Side-chain recognition between a minibinder and riboflavin kinase

A protein that binds across exposed β-strands has to displace water from polar groups and replace the hydrogen bonds they lose, while finding enough nonpolar surface to bury. The riboflavin kinase of Methanocorpusculum labreanum poses this problem at a site where strands lie beside a proline-bearing loop, bordered by charges of both signs. The binder is a helical miniprotein of 93 residues.

Target sequence: METIDAEDAACLRRIALLGGCKGPVRLSTQALGDQLGISQQTASRRLQSLEKAQMISRTAESTGQYVLVTRSGEEHLRREFAEYAKIFDVKDEQYVLTGTVMSGVGEGRYYMSIPHYQEQFEKLCGFTPYPGTLNIKLNPQSVLIRKRMDSLEWTIVPGFKDEHRMFGEARCIKCTISGIPCAIVVPGRTHHPEEVIEVISGTQLRDALDLTENSEVVVVIG

Starting binder: SEREKEAIKFLYEEAKRYYKDFVESKGGVPNKEVFKALVKIAKVVESSKNLEEVIERLKKLDFSKHPDAQEFYEKYMDFLEQDAPQFLKEKLQ

Here is the predicted structure of the unmutated complex.
Amino acid sequence: METIDAEDAACLRRIALLGGCKGPVRLSTQALGDQLGISQQTASRRLQSLEKAQMISRTAESTGQYVLVTRSGEEHLRREFAEYAKIFDVKDEQYVLTGTVMSGVGEGRYYMSIPHYQEQFEKLCGFTPYPGTLNIKLNPQSVLIRKRMDSLEWTIVPGFKDEHRMFGEARCIKCTISGIPCAIVVPGRTHHPEEVIEVISGTQLRDALDLTENSEVVVVIG
Amino acid sequence: SEREKEAIKFLYEEAKRYYKDFVESKGGVPNKEVFKALVKIAKVVESSKNLEEVIERLKKLDFSKHPDAQEFYEKYMDFLEQDAPQFLKEKLQ
């Protein structure tokens, strides 16, 4: 496993703080050097070192230099986060996701109105789902937590077919929002961004909790 | 509209994901021409007034001189046409 020295790690963290994990960021070596307390020349050398180590993608355009943190760079940052979590005694047994309510563009209402799914969720989760899903855009910390949840024991919702189409298997995991029993549902062929989760419940969550677009919600697993 | 804003966000997030997947498919080695393509897509998203303008400008991008960038762009556009949310797929047609 390739490692980078502490000075390059600080530079990588700064690029990430400027948004470099979320998309290409425009930056100058002068501004980066100012933020890190180093010369522009030293900042330029650290960018070259990070690029050589495959921690960033970098290119020059007519409007300036653009930089993106690669998956290798993200992995380095996640290892640092895990060390800080250990230092501060962050426990994995309590999964809490925070995000905001968003309008869905998917087919959640259709799927949750299908009697076969309603029967499956009643059996597996203890409630008959209200036809519809609550779509939640997770904050960045919760996206990381959501990724770690892939290793949990999810309940498998078997696939089936009806007269119109075939439905593959899905998985779900129980949760609560403000004490209301819910479940997160992940279809086998999801096309939602990784920062979006779909939540079902036996009640209409928007009405029960007076939620509107961009309302903040807290989802507690377990 | 909020629906259009979410579609534009979807377009951009998927381009970023496809770039990272492309890099991984090449052993984790970044490719400058493919990254330039991603930067051009980002500029289209940032500088366009609405979803219709984003789509029109994305379709006009030309990477034919750089085979790896062309491959990235074609796979990204194919994904959008097949797997994007329905109202976005309709506008791409």

All structures and binding effects described here come from calculation, not experiment.

From the binder's first helix, Lys16, Tyr19, Lys20 and Asp21 make polar contacts with the target's Lys22, Ser57, Glu74 and Arg71, respectively. The second helix lies across the target's strands and Pro24. Each mutant is made from, and compared with, the incumbent, the best design so far.

Y12R, in the first helix, leaves predicted affinity about the same. The tyrosine only grazes the target's Gly23 and Pro24, whereas arginine hydrogen-bonds to the Pro24 backbone. Binder Lys16 loses its own backbone hydrogen bond, which may offset the gain. The starting design remains the incumbent.

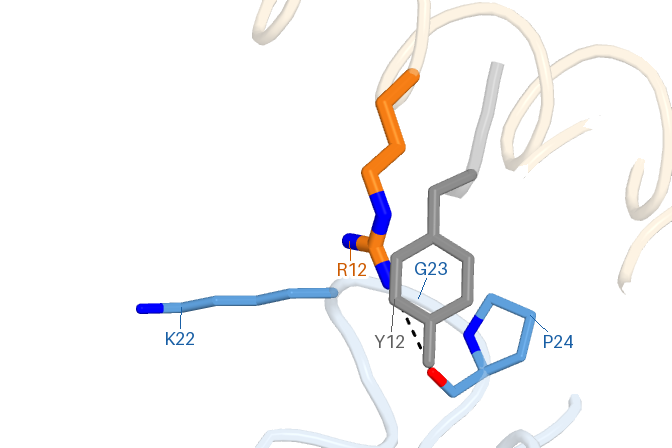
Y12R beside target Lys22, Gly23 and Pro24, with the old side chain gray, the new one orange and target residues blue. The close-ups each come from a single predicted structure, whose polar contacts are dashed; the discussion ignores those that don't recur across predictions.

E14T, P30Q and P85M together lower predicted affinity. Of the original residues, only Pro30, in a binder loop, has steady contacts, resting on target Gln54 and Ser57. The mutant cannot be placed reliably. Losing proline's rigidity may loosen that loop, but the three effects are not separable.

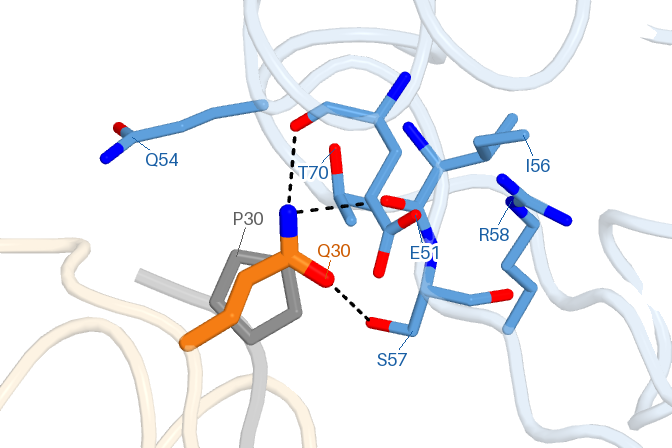
P30Q with target residues including Gln54 and Ser57.

With F35E, in the second helix, predicted affinity is far lower. The binder's phenylalanine lies against the target's Pro24, Ser57 to Thr59 and Tyr66 to Leu68, and no dependable binding mode survives its replacement. A carboxylate here would presumably shed water with little compensation.

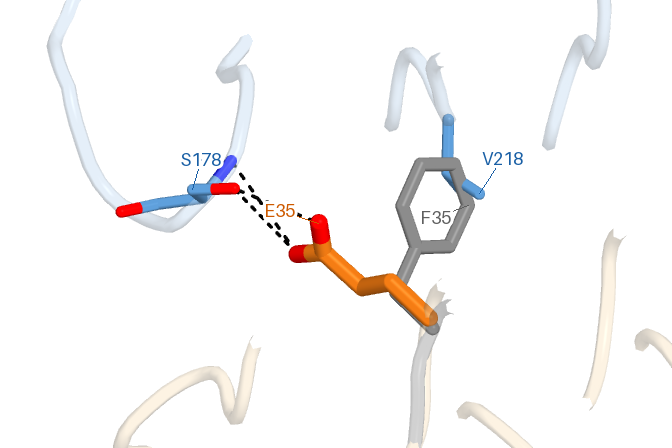
F35E, the old binder overlaid on the new pose, with target Ser178 and Val218.

F35L also gives far lower predicted affinity, again without a well-defined complex. Nonpolar character alone thus seems insufficient: short, branched leucine probably cannot cover the strand surface that the ring spans.

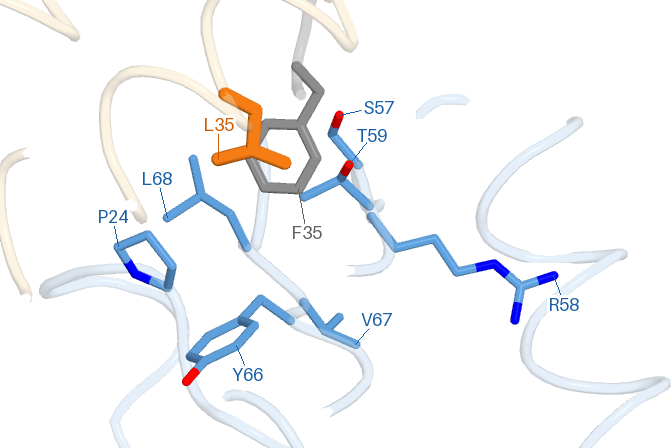
F35L with target Pro24, Ser57 to Thr59 and Tyr66 to Leu68.

L38Q, one turn along the helix, sharply lowers predicted affinity. Binder Leu38 rests on target Pro24, and the mutant's placement is uncertain. A polar amide is likely a poor partner for proline's hydrocarbon ring.

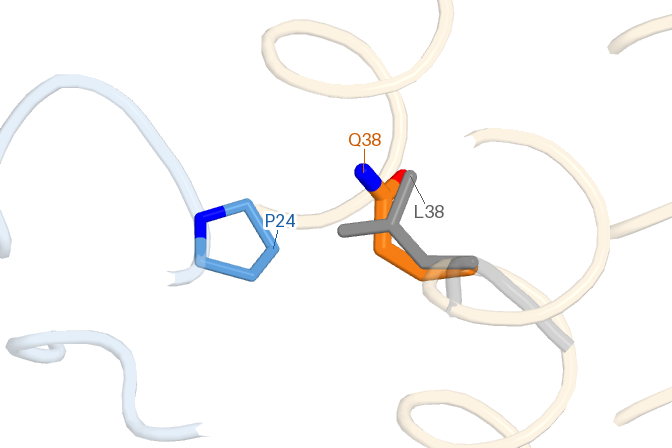
L38Q in overlay, with target Pro24.

The pair K9W and K36H raises predicted affinity and becomes the incumbent. In the first helix, Lys9 has no steady partner, but tryptophan reaches target His191. In the second, His36 retains the lysine's packing against target Thr59 and adds a hydrogen bond to Glu61. The added surface, the polar bond or both could be responsible.

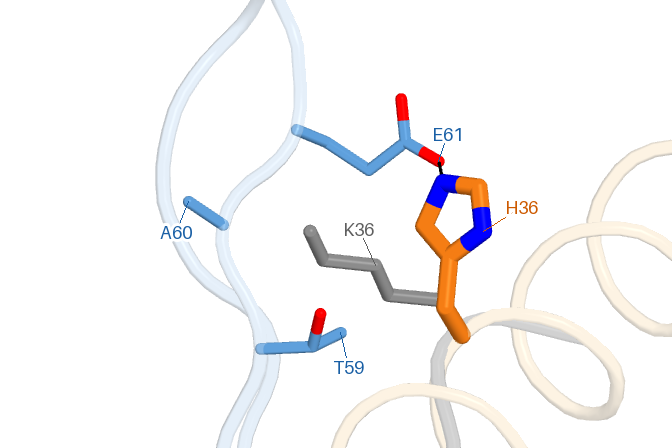
K36H in overlay, with target Thr59, Ala60 and Glu61.

Combining Y12L, D21G and K43H makes predicted affinity much lower. In the incumbent, Tyr12 skims the target loop, Asp21 touches target Met166, and Lys43 pairs with target Glu61 while lying on Tyr66. The mutant has no trustworthy geometry. Glycine may destabilize the first helix and histidine may forfeit the salt bridge, though neither is tested alone.

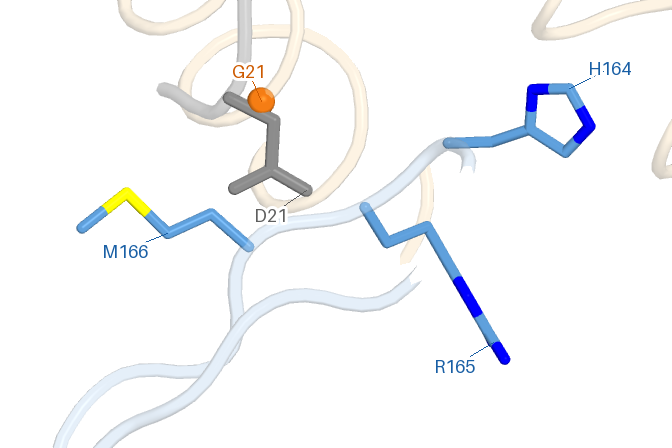
D21G in overlay, with target His164, Arg165 and Met166.

The reversion H36K lowers predicted affinity, so histidine stays. Lysine still meets target Thr59 but lacks the hydrogen bond to Glu61, and the salt bridge from binder Lys20 to target Glu74 also disappears. In this background histidine helps, plausibly through its bond to Glu61.

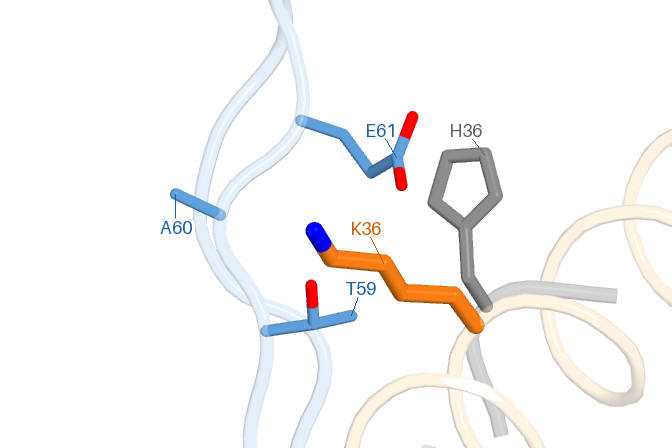
H36K with target Thr59, Ala60 and Glu61.

For W9S with L38F, predicted affinity is far lower, and no reliable complex emerges. Serine removes the ring that meets target His191, while phenylalanine puts a bulkier group where leucine fits against target Pro24. Lost surface and crowding are both possible causes.

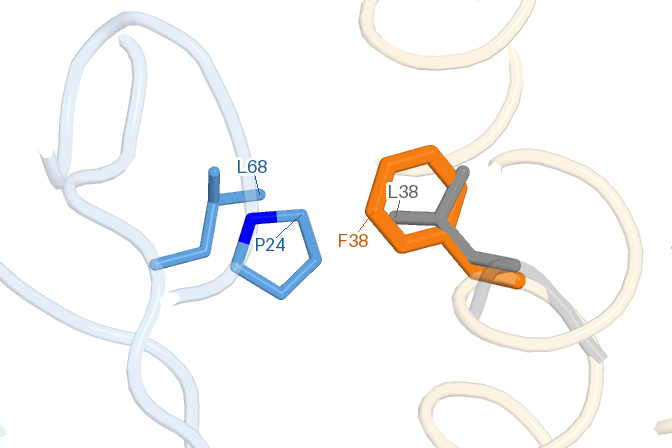
L38F in overlay, with target Pro24 and Leu68.

K16A, in the first helix, gives far higher predicted affinity and is carried forward. Lysine hydrogen-bonds to the backbone of target Lys22, whereas alanine only brushes Lys22, Gly23 and Leu68. Yet binder Tyr12 now settles onto target Gly23 and Pro24 and bonds to the Pro24 backbone. The small, helix-favoring side chain probably lets its neighbor fit more closely, and avoids the cost of confining a flexible, charged one. A residue that makes a hydrogen bond can still be a net burden.

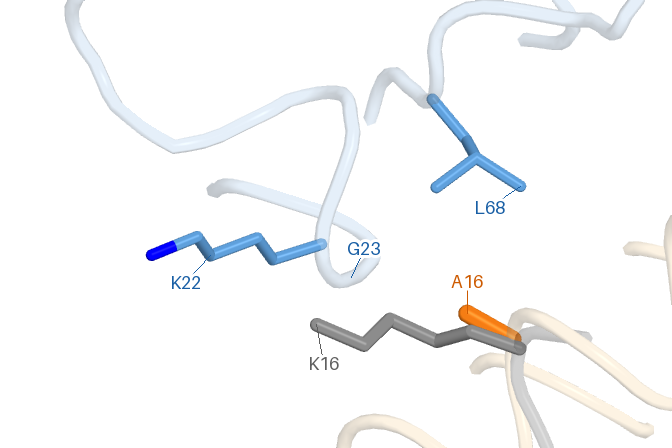
K16A in overlay, with target Lys22, Gly23 and Leu68.

Y12K, V29K and H36K together leave predicted affinity essentially level, and the incumbent stands. Binder Lys12 gives up the tyrosine's loop contacts and scarcely reaches target Lys22. Lys29, in the binder's loop, presses more closely than valine on target Gln54, and Lys36 trades the bond to target Glu61 for contact with Thr59. Gains and losses may cancel.

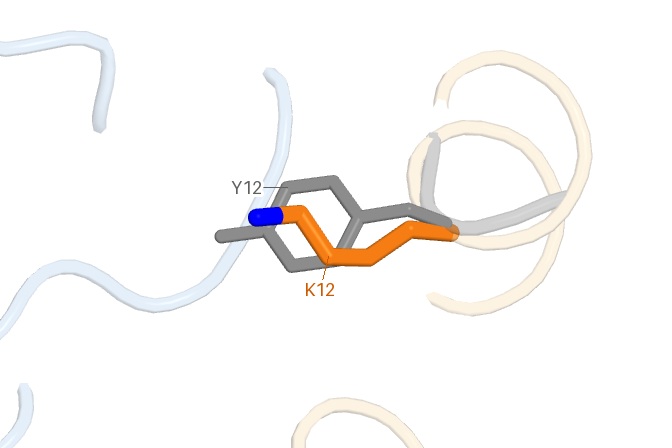
Y12K in overlay, with no target residue near enough to draw.

F35M with H36K makes little difference to predicted affinity and is not retained. Methionine keeps most of the ring's strand contacts, losing target Pro24 and Tyr66, while Lys36 lacks the Glu61 bond and only grazes target Thr59. An unbranched, flexible chain may follow this surface better than leucine does. However, the background now differs, and a new salt bridge from binder Arg17 to target Glu169 may compensate.

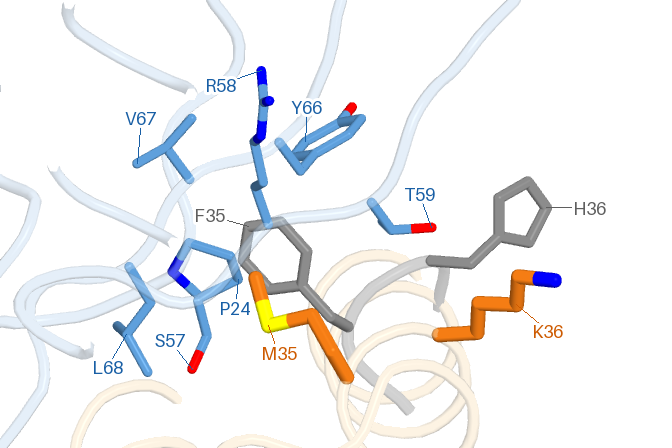
F35M and H36K with target Pro24, Ser57 to Thr59 and Tyr66 to Leu68.

With F10L and Y12R, predicted affinity roughly matches the incumbent's, and neither is kept. Position 10, in the first helix, has no steady contact before or after. Arg12 preserves the contact with target Gly23 and the bond to the Pro24 backbone, suggesting that an aromatic ring is dispensable here.

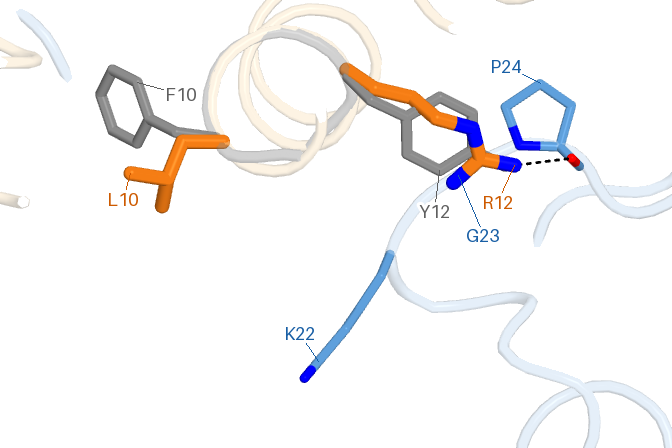
Y12R and F10L in overlay, with target Lys22, Gly23 and Pro24.

The mutant carrying Y12E, Y19L and K43H has far lower predicted affinity and no settled binding mode. It alters the binder's hold on the target loop through Tyr12, on Ser57 and Leu68 through Tyr19, and on Tyr66 through Lys43. Ionized glutamate cannot donate a hydrogen bond to a backbone carbonyl, and leucine has no hydroxyl to offer Ser57. Any of these changes could contribute.

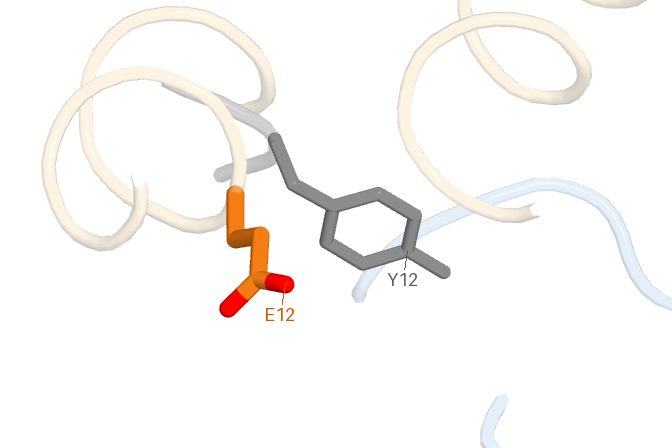
Y12E in overlay, with no target residue within drawing range.

H36K plus E81K leaves predicted affinity much as it is, and the incumbent stays. Lys36 exchanges the bond to target Glu61 for packing against Thr59. The charge reversal lies in the fourth helix, where neither side chain steadily meets the target.

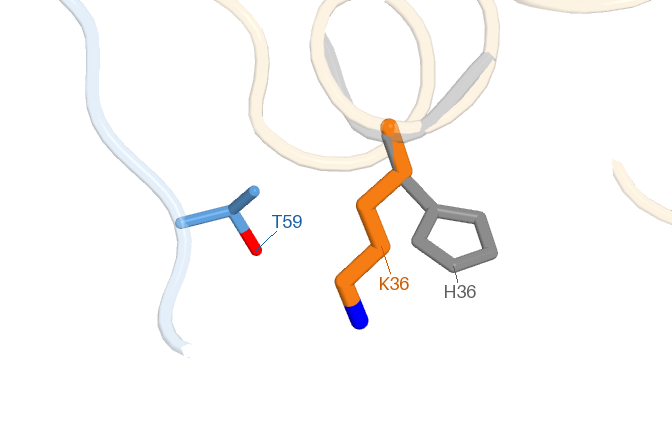
H36K in overlay, with target Thr59.

H36K alone has no clear effect on predicted affinity and is not adopted. Again contact with target Thr59 replaces the Glu61 bond. The same mutation is unfavorable before K16A, so the closer fit at the target loop may make that bond less important.

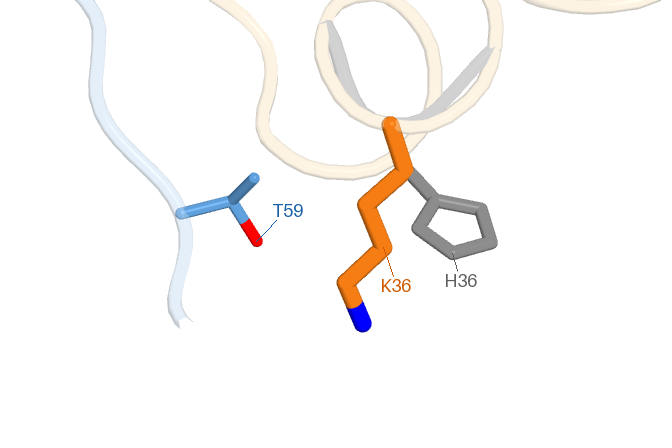
H36K beside target Thr59, the old binder overlaid on the new pose.

F10L by itself is neutral for predicted affinity, leaving the incumbent in place. This fits a position where neither nonpolar side chain has a lasting target contact.

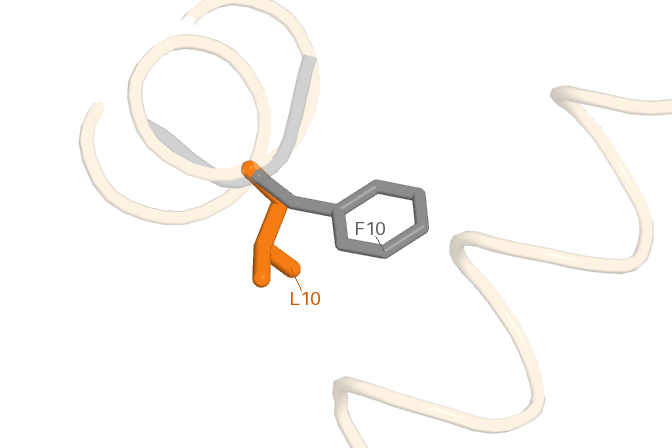
F10L, with no target residue close enough to show.

For A7E with Y12R, predicted affinity is about unchanged, and the pair is set aside. Position 7, in the first helix, engages the target with neither residue. Arginine again stands in for tyrosine against target Gly23 and the Pro24 backbone.

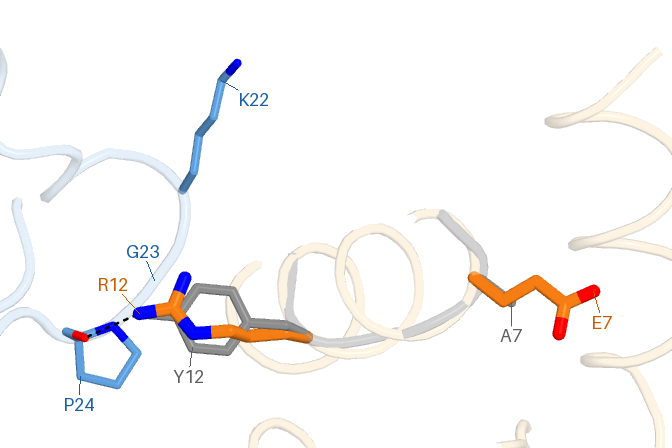
Y12R and A7E in overlay, with target Lys22, Gly23 and Pro24.

F10L, H36K and D78N together give slightly higher predicted affinity, and this mutant becomes the incumbent. Lys36 lies against target Thr59 instead of bonding to Glu61, while position 10 and position 78, in the fourth helix, have no steady contacts either way. The contacts do not explain the small gain, and D78N is not tested alone.

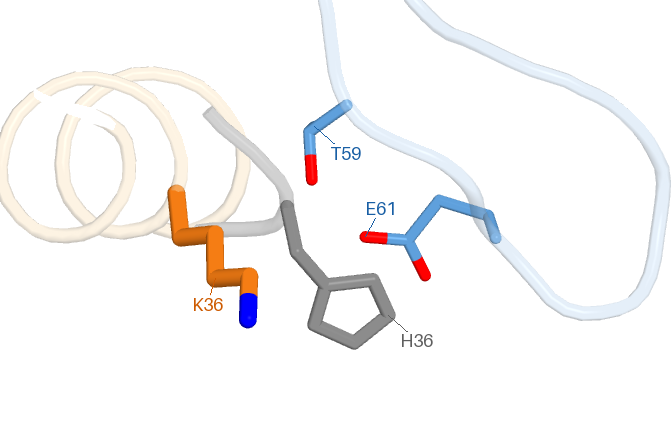
H36K with target Thr59 and Glu61.

This mutant is the best design overall, with far higher predicted affinity than the start. It carries K9W, F10L, K16A and D78N, with position 36 back at lysine.

Final binder: SEREKEAIWLLYEEAARYYKDFVESKGGVPNKEVFKALVKIAKVVESSKNLEEVIERLKKLDFSKHPDAQEFYEKYMNFLEQDAPQFLKEKLQ

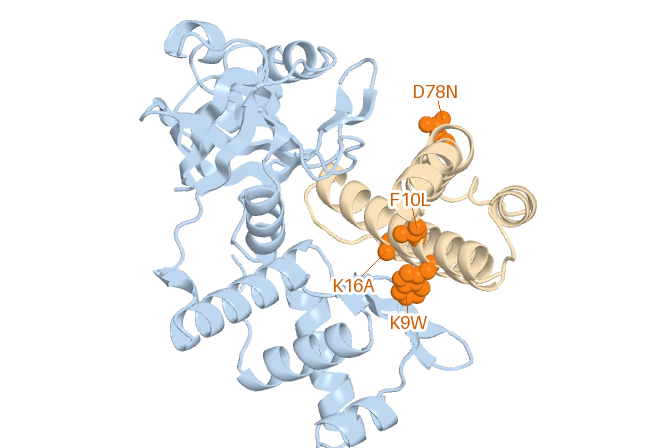
The final complex, target pale blue and binder pale orange, with side chains that differ from the start as orange spheres.

The predictions favor a nonpolar core on the binder's second helix: Phe35 across the target's strands, and Leu38 and Val39 against its Pro24. Glutamate or leucine at 35 and glutamine at 38 are strongly disfavored, although methionine at 35 is tolerated in one combination. On the first helix, they favor alanine over lysine at 16, beside a tyrosine or arginine at 12 that can donate a hydrogen bond to the target loop.

Around this core, the final model joins binder Tyr19 to target Ser57 and Leu68, and pairs binder Glu13, Lys20, Asp21, Lys32 and Lys43 with target Lys22, Glu74, Arg71, Glu51 and Glu61, respectively. Binder Trp9, now resting on target Lys22, is prudently kept along with Tyr19, Asp21, Pro30 and Lys43, though the evidence against replacing them comes only from combined mutations. With Ala16 present, position 36 accepts histidine or lysine. Above all, the predictions favor close nonpolar cover of the strands and Pro24, and room for the first helix to settle against the loop.